The target was UPF0102 protein HMPREF9709_00868 from Tissierellia.

Target sequence (residues unprefixed): MSNETKVTGRLGEEIASKFLKKHGYTILERNFTTNFAEADIIALYDDTIVIVEVKTRKNFEYTSASQSVNNIKQVKLKNLGLYYIDKWRLYDYNLRFDIIECYWQIKKINHIINAF

Starting antibody Fv (chains H: and L:, each numbered sequentially): VH: DVKLVESGGGLVKPGGSLKLSCAASGFTFDDYNMSWVRQTPEKRLEWVAIIQSLKGRTYYSDSVKGRFTISRDNAKNTLYLQMSSLKSEDTAMYYCTRGGSIGSDISGFDYWGQGTSVTVSS VL: DIQMTQSPASLSASVGETVTITCRASGNILGLLAWYQQKQGKSPQLLVYNANKLADGVPSRFSGSGSGTQYSLKINSLQPEDFGSYYCQHGRGRVPTFGGGTKLEIK

This is the structural model for those sequences.
């Protein structure tokens, strides 16, 4: 990953975090890392723990958001979510996986709830 | 500077009730999950109950579910354990423990009080 | 429920020796394992969390390792203050359980 791509990705995560806060989410974690995966954002919405994958894109793409997170990464993020539930004993909370796409050239945010 | 001080233990007959208290200081109590852990006379450690900072949800071990109630008063920085229908198996040293803050790296029970003794005997 | 089997139950060692205590879980606990030290007459104190992370103030001669179902606590170059009891504890699921303990005694 180039330095420019890494910097652009961090900007996307900051934008996504502000977007989530504006829409009633509480940010619990940024860049939460385990031995097997990293979640960009973990947030709370009502009774739901939301694992958010942030995608920073130049412009709109044809491919759906769920297809942009491959099956291997989906499994890793699901396992990370269960790990987070276990770590803090959040057993009465729902677990949800979202994608936020930040289209920075056109200044658009697409929040895909329950993406996988 | 973190301090947890338990009180309220004593001798009680089977079927009786006790309420334990834990006075907390030296940290932002509201932000932390809090637990009770007990140590039996055989020196086994058993988790009893937790109350979370996030929405105040509670969880209990199967051995005490329905008989014990954990609660907290964030204004008084105090954790409670209401024990009812006490059994001889509940005889133990009861520890107040801090269970970490969501968003921190530390999990587990990072601070323990000195304990308060509960004896359930005829 | 996940059961923890801790071994040995008792261990004698001299100052300066290196010892290892093990915990085996009956199912995968995903590295959600803690180690506690309890000195005689005192409350337990956290040594290691998340299998391999040292709690604040714990000397570097302590180290935790393991994954899946098998975990270890290693104490290099034992000091007089290290003698006491050690407990592992898993943090997976609604019911965390402790190992049976290891009493570490001076030889």
């Amino acid at each position: 990953m180039s330095n420019e791509t890494k910097v652009t990705g961090r900007l996307g995560e900051e934008i996504a975090s502000k977007f989530l806060k504006k829409h009633g989410y509480t940010i619990l974690e940024r860049n939460f890392t385990t031995n097997f995966a990293e979640a960009d954002i973990i947030a709370l919405y009502d009774d739901t723990i939301v694992i958010v994958e942030v995608k920073t894109r130049k412009n709109f793409e044809y491919t759906s958001a769920s297809q942009s997170v491959n099956n291997i990464k989906q499994v890793k993020l699901k396992n990370l979510g269960l790990y987070y539930i276990d770590k803090w004993r959040l057993y009465d909370y729902n677990l949800r996986f979202d994608i936020i796409e930040c289209y920075w050239q056109i200044k658009k945010i697409n929040h895909i709830i329950n993406a996988f | 500077d973190v301090k947890l001080v338990e009180s309220g233990g004593g001798l009680v007959k089977p079927g009786g009730s006790l309420k334990l208290s834990c006075a907390a200081s030296g940290f932002t109590f509201d932000d932390y999950n809090m637990s009770w852990v007990r140590q039996t006379p055989e020196k086994r450690l058993e988790w009893v109950a937790i109350i979370q900072s996030l929405k105040g949800r509670t969880y209990y071990s199967d051995s005490v579910k329905g008989r014990f109630t954990i609660s907290r008063d964030n204004a008084k920085n105090t954790l409670y354990l209401q024990m009812s229908s006490l059994k001889s198996e509940d005889t133990a040293m009861y520890y107040c423990t801090r269970g970490g803050s969501i968003g921190s790296d530390i999990s587990g029970f990072d601070y323990w009080g000195q304990g308060t003794s509960v004896t359930v005997s005829s | 429920d996940i059961q923890m089997t801790q071994s040995p139950a008792s261990l004698s060692a001299s100052v300066g020796e290196t010892v290892t205590i093990t915990c085996r879980a009956s199912g995968n606990i995903l590295g959600l394992l803690a180690w506690y030290q309890q000195k005689q007459g005192k409350s337990p104190q956290l040594l290691v969390y998340n299998a391999n992370k040292l709690a604040d103030g714990v000397p570097s001669r302590f180290s935790g390792s393991g994954s899946g179902t098998q975990y270890s606590l290693k104490i290099n170059s034992l000091q007089p203050e290290d003698f006491g009891s050690y407990y592992c504890q898993h943090g997976r699921g609604r019911v965390p359980t402790f190992g049976g303990g290891t009493k570490l005694e001076i030889k």

All structures and effects on binding reported here were computed, not measured.

## Variant 1

Methionine in place of H:Leu54, with threonine in place of H:Ile102, sharply reduced predicted binding. In the parent, H:Leu54 (CDR-H2) packed against Leu44 and Tyr93, and H:Ile102 (CDR-H3) against Leu28 and Trp88. The variant could not be placed reliably, but a small, polar threonine may have suited that hydrophobic surface poorly.

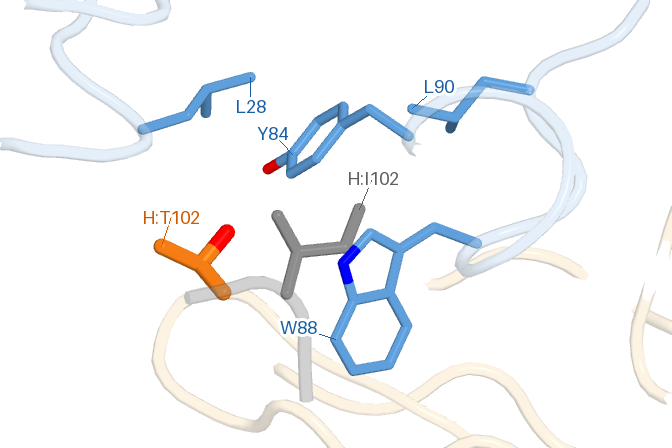
Threonine in place of H:Ile102, overlaid on the parent's pose near Leu28 and Trp88, with the old side chain gray, the new orange and target residues blue. Throughout, dashed lines are the polar contacts of just the one model drawn; the text goes by what most predictions agree on, which may be fewer bonds.

## Variant 2

With tyrosine in place of H:Gln52 and isoleucine in place of L:Leu30, predicted affinity fell. H:Gln52 had hydrogen-bonded to the backbone of Trp88 and Arg89, while L:Leu30 rested against Tyr83. No dependable pose emerged, leaving crowding by the aromatic ring as only a possible cause.

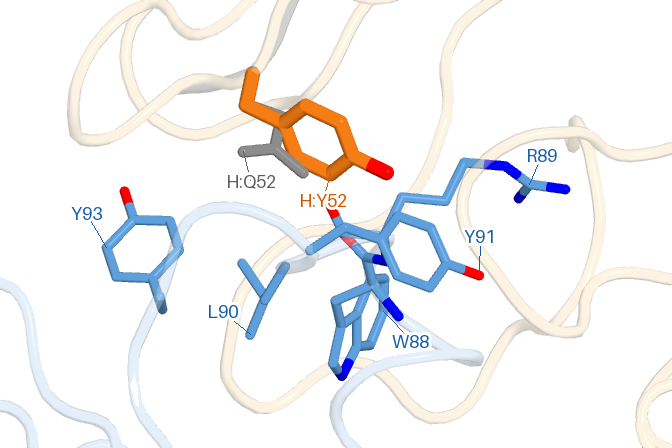
Tyrosine in place of H:Gln52, overlaid on the parent's pose near Trp88 and Arg89.

## Variant 3

In the variant with serine in place of H:Asp105 and leucine in place of L:Arg94, the modelled interaction was greatly weakened. H:Asp105 had made a backbone hydrogen bond to Lys87, and L:Arg94 had packed on Tyr91 and formed a salt bridge with Asp92. Leucine cannot pair with a charge, although the uncertain pose left the cause unresolved.

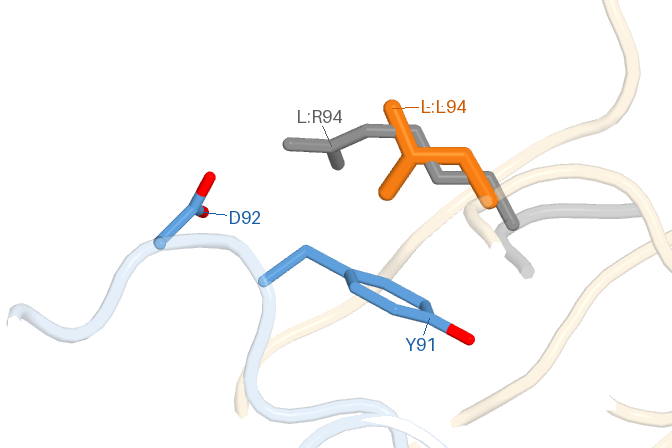
Leucine in place of L:Arg94, shown with Tyr91 and Asp92.

## Variant 4

With tyrosine in place of H:Asp105 and aspartate in place of L:Gly91, binding was expected to be much reduced. The pose was again unreliable. L:Gly91 had only grazed Asp86 and Arg89, so an added carboxylate may have lacked room or repelled Asp86. Like variant 3, this one also removed an acidic side chain near Lys87.

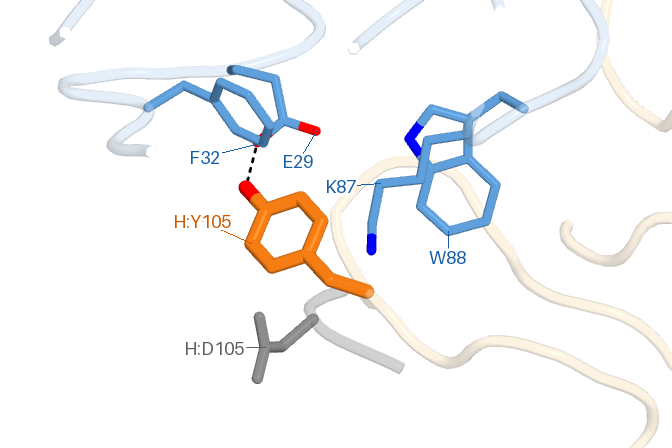
Tyrosine in place of H:Asp105, shown with Glu29, Lys87 and Trp88.

## Variant 5

Given arginine in place of H:Gly100 and methionine in place of H:Gly103, the variant's predicted affinity sank far below the parent's. H:Gly100 had skimmed Trp88, and the H:Gly103 backbone had hydrogen-bonded to Glu29. No trustworthy pose was obtained, but CDR-H3 may have depended on glycine's small size and flexibility.

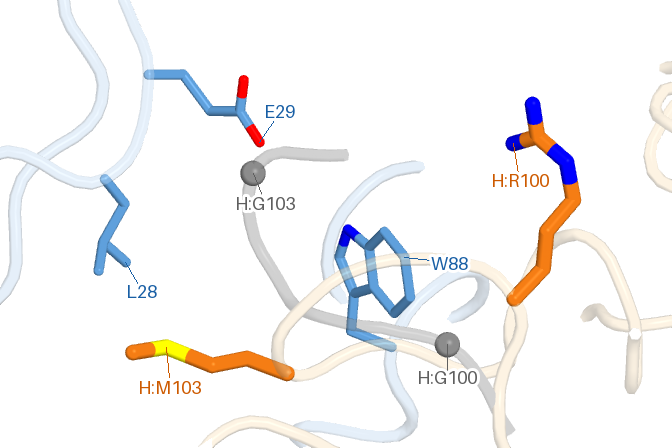
Arginine in place of H:Gly100 and methionine in place of H:Gly103, overlaid on the parent's pose near Glu29 and Trp88.

## Variant 6

Lysine in place of H:Ser101, with aspartate in place of L:Pro96, boosted predicted binding, and this variant became the parent. Where proline had merely packed against Arg89, L:Asp96 formed a salt bridge with it. H:Arg57 also gained a salt bridge to Asp92. H:Lys101, like the serine, scarcely reached Trp88, so charge pairing was the likelier explanation, though neither swap was tested alone.

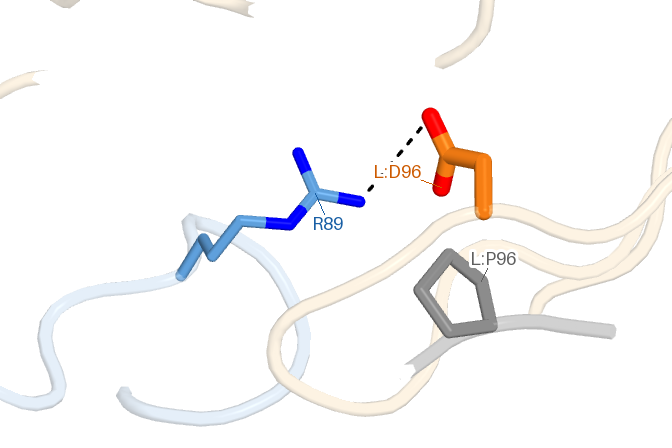
Aspartate in place of L:Pro96, shown with Arg89.

## Variant 7

With asparagine in place of H:Leu54 and serine in place of H:Arg57, computed affinity declined. H:Asn54 gave up the packing on Leu44 and only brushed Leu90 and Tyr93. H:Ser57 offered a hydrogen bond to Asp92 where arginine had formed salt bridges with both Asp47 and Asp92. H:Lys55, H:Tyr59 and H:Gly103 also lost hydrogen bonds, suggesting wider loosening.

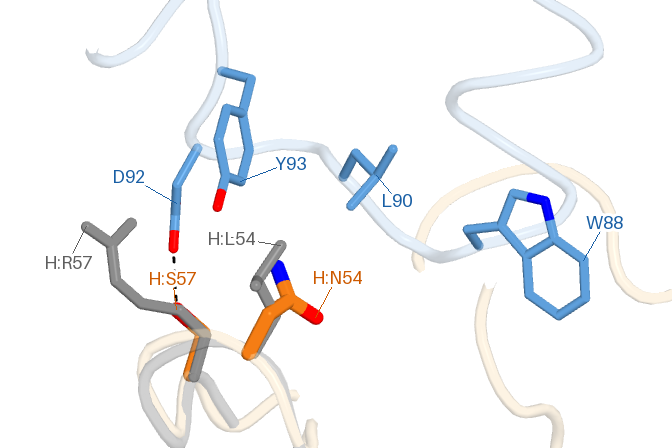
Asparagine in place of H:Leu54 and serine in place of H:Arg57 near Asp92 and Tyr93, with the parent overlaid on the new pose.

## Variant 8

In the variant with serine in place of H:Leu54 and leucine in place of H:Arg57, the predicted interaction was weakened. H:Ser54 touched and hydrogen-bonded to Tyr93 but no longer packed on Leu44. H:Leu57 lay against Asp92 without offsetting its charge. Polar and hydrophobic side chains thus appeared to have landed in each other's preferred sites.

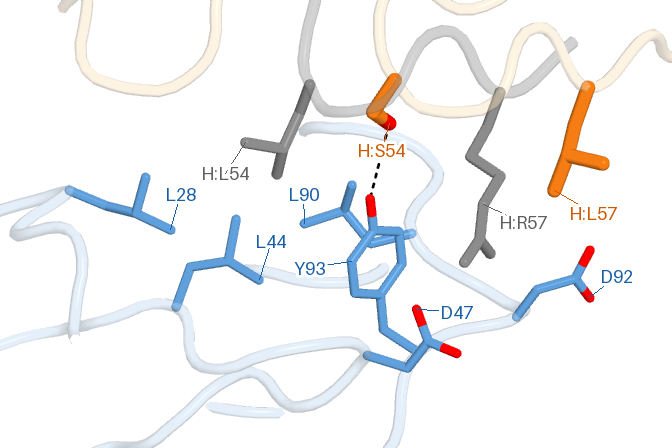
Serine in place of H:Leu54 and leucine in place of H:Arg57, shown with Leu44, Asp47, Asp92 and Tyr93.

## Variant 9

With asparagine in place of H:Leu54 and histidine in place of H:Arg57, binding was expected to drop. H:Asn54 packed on and hydrogen-bonded to Tyr93, and H:His57 did the same with Asp92. These hydrogen bonds apparently could not replace the Leu44 packing and arginine salt bridges, which were missing from variants 7 through 9 alike.

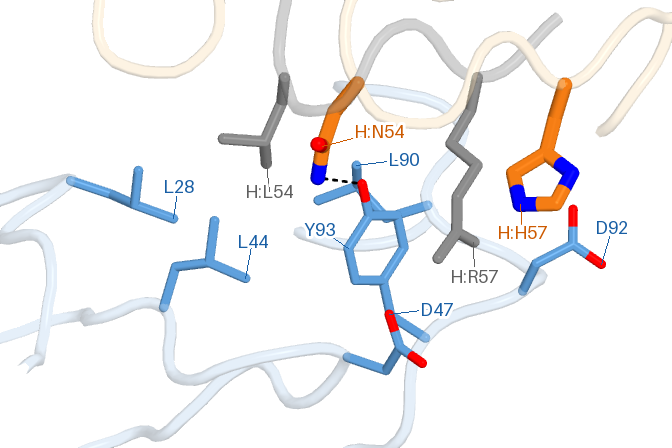
Asparagine in place of H:Leu54 and histidine in place of H:Arg57, shown with Leu44, Asp47, Asp92 and Tyr93.

## Variant 10

Given aspartate in place of H:Asn33 and arginine in place of H:Lys55, the variant's predicted affinity rose above the parent's, and both swaps were carried forward. H:Arg55 kept lysine's salt bridge to Asp47 and hydrogen bond to the Asp46 backbone, but not its packing on Tyr93. H:Leu54 lost a backbone hydrogen bond to Tyr93, and position H:33 remained marginal to Trp88. The contacts did not explain the gain.

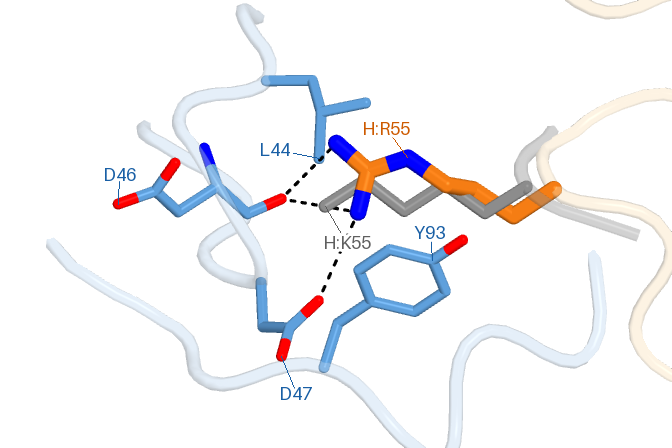
Arginine in place of H:Lys55, shown with Asp46, Asp47 and Tyr93.

## Variant 11

Glutamate in place of H:Asp30, with tyrosine in place of H:Gln52, sharply reduced predicted binding. Neither residue at H:30 made steady contact. H:Tyr52 abandoned glutamine's hydrogen bonds for packing on Tyr91 and Asp92, and the pose shifted, pulling H:Leu54 off Leu44 and breaking hydrogen bonds from H:Arg55 and H:Tyr59. Together with variant 2, this suggested that tyrosine was too bulky here.

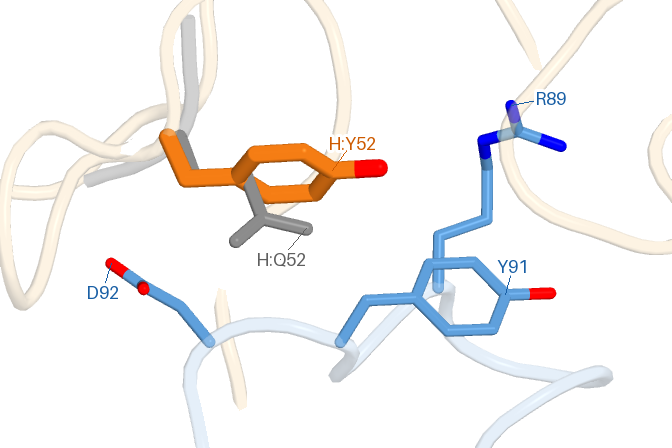
Tyrosine in place of H:Gln52 near Arg89, Tyr91 and Asp92, with the parent overlaid on the new pose.

## Variant 12

With methionine in place of H:Asp33 and serine in place of H:Tyr59, modelled affinity decreased. H:Tyr59 had packed on Arg89 and Tyr91 and hydrogen-bonded to the Arg89 backbone, whereas the short serine made no lasting contact. That loss probably outweighed the gains, which included H:Met33 packing on Trp88.

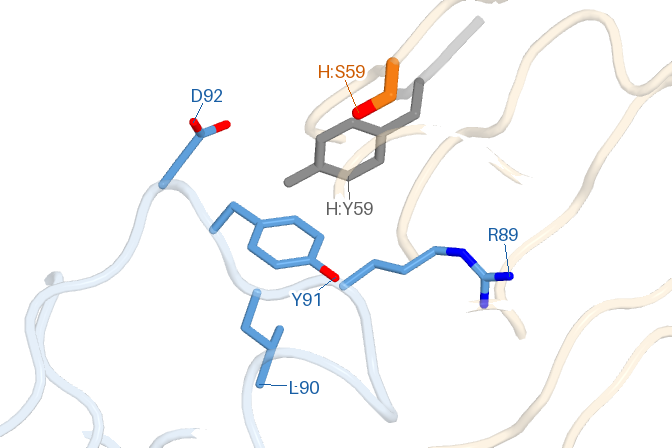
Serine in place of H:Tyr59, shown with Arg89 and Tyr91.

## Variant 13

In the variant with isoleucine in place of H:Leu54 and valine in place of H:Ile102, the computed interaction was weakened. H:Ile54 retained Tyr93 but lost Leu44, while the smaller H:Val102 still met Leu28 and Trp88. Both swaps preserved hydrophobicity, so shape and reach seemed to matter as well.

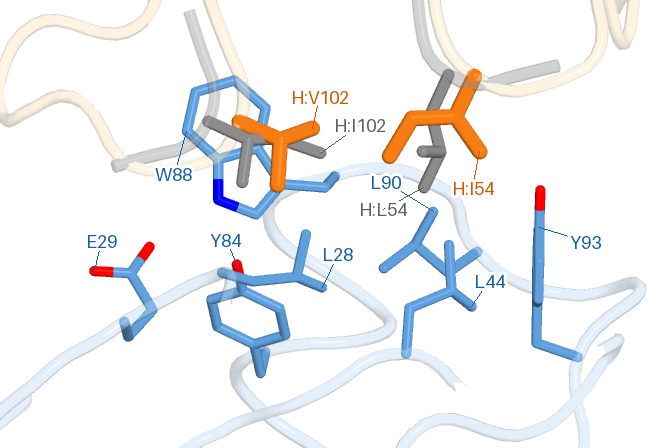
Isoleucine in place of H:Leu54 and valine in place of H:Ile102, shown with Leu28, Leu44, Trp88 and Tyr93.

## Variant 14

With leucine in place of H:Gln52 and proline in place of H:Thr58, binding was predicted to be enhanced, making this the new parent. H:Leu52 traded glutamine's backbone-directed hydrogen bonds for packing on Arg89, and H:Arg55 gained a hydrogen bond to Tyr93. Leucine may have fitted where tyrosine could not. Position H:58 made no steady contact before or after, although proline may have stiffened CDR-H2.

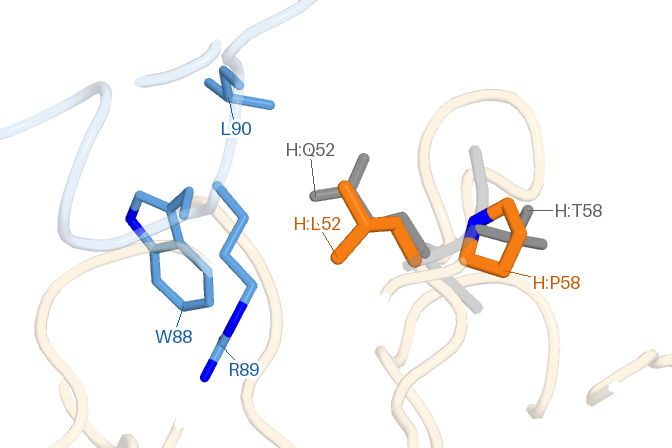
Leucine in place of H:Gln52 and proline in place of H:Thr58, shown with Trp88, Arg89 and Leu90.

## Variant 15

Given leucine in place of L:Ile29 and lysine in place of L:Arg94, the variant's predicted affinity stayed about level with the parent's, and the parent was retained. Position L:29 remained without steady contact. L:Lys94 packed on Tyr91 as arginine had, suggesting that either long, basic side chain served.

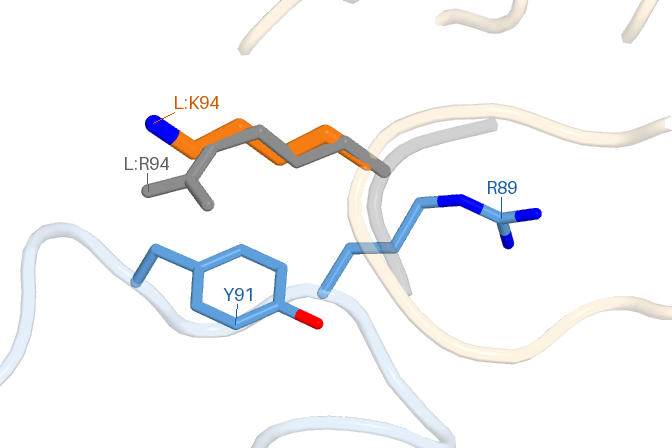
Lysine in place of L:Arg94, shown with Arg89 and Tyr91.

## Final design and target preferences

Variant 14 was the best overall, carrying H:Asp33, H:Leu52, H:Arg55, H:Pro58, H:Lys101 and L:Asp96. Its predicted binding far exceeded that of the starting design, with moderate confidence in the modelled interface.

Final sequence: VH: DVKLVESGGGLVKPGGSLKLSCAASGFTFDDYDMSWVRQTPEKRLEWVAIILSLRGRPYYSDSVKGRFTISRDNAKNTLYLQMSSLKSEDTAMYYCTRGGKIGSDISGFDYWGQGTSVTVSS VL: DIQMTQSPASLSASVGETVTITCRASGNILGLLAWYQQKQGKSPQLLVYNANKLADGVPSRFSGSGSGTQYSLKINSLQPEDFGSYYCQHGRGRVDTFGGGTKLEIK

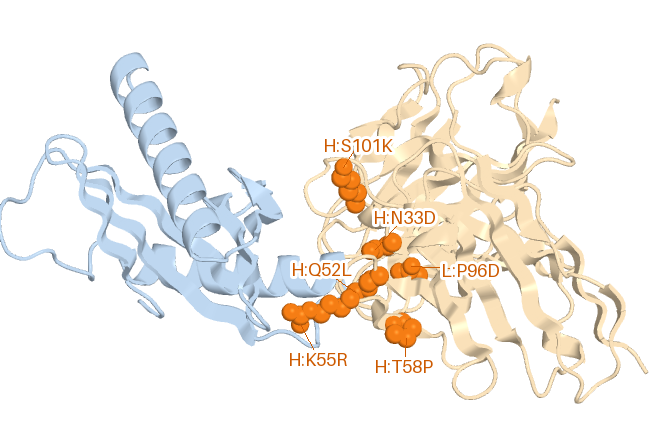
The final complex, with the target pale blue, the binder pale orange and side chains differing from the start as orange spheres.

Because swaps always came in pairs, preferences at single positions were inferred. The predictions favored complementary charges: H:Arg55 at Asp47, H:Arg57 at Asp92, L:Asp96 at Arg89 and the untested L:Arg92 at Asp86. They also favored closely fitting hydrophobic side chains, with H:Leu54 on Leu44 and Tyr93, H:Ile102 on Leu28 and Trp88, and L:Leu30 and L:Leu32 on Tyr83. Around Arg89 and Tyr91, they favored H:Leu52, H:Tyr59 and arginine or lysine at L:94.

The predictions argued against tyrosine at H:52, uncharged residues at H:57, a short side chain at H:59, and polar or differently shaped replacements for H:Leu54 and H:Ile102. Less certainly, they disfavored replacing H:Asp105 or adding side chains at H:Gly100, H:Gly103 and L:Gly91.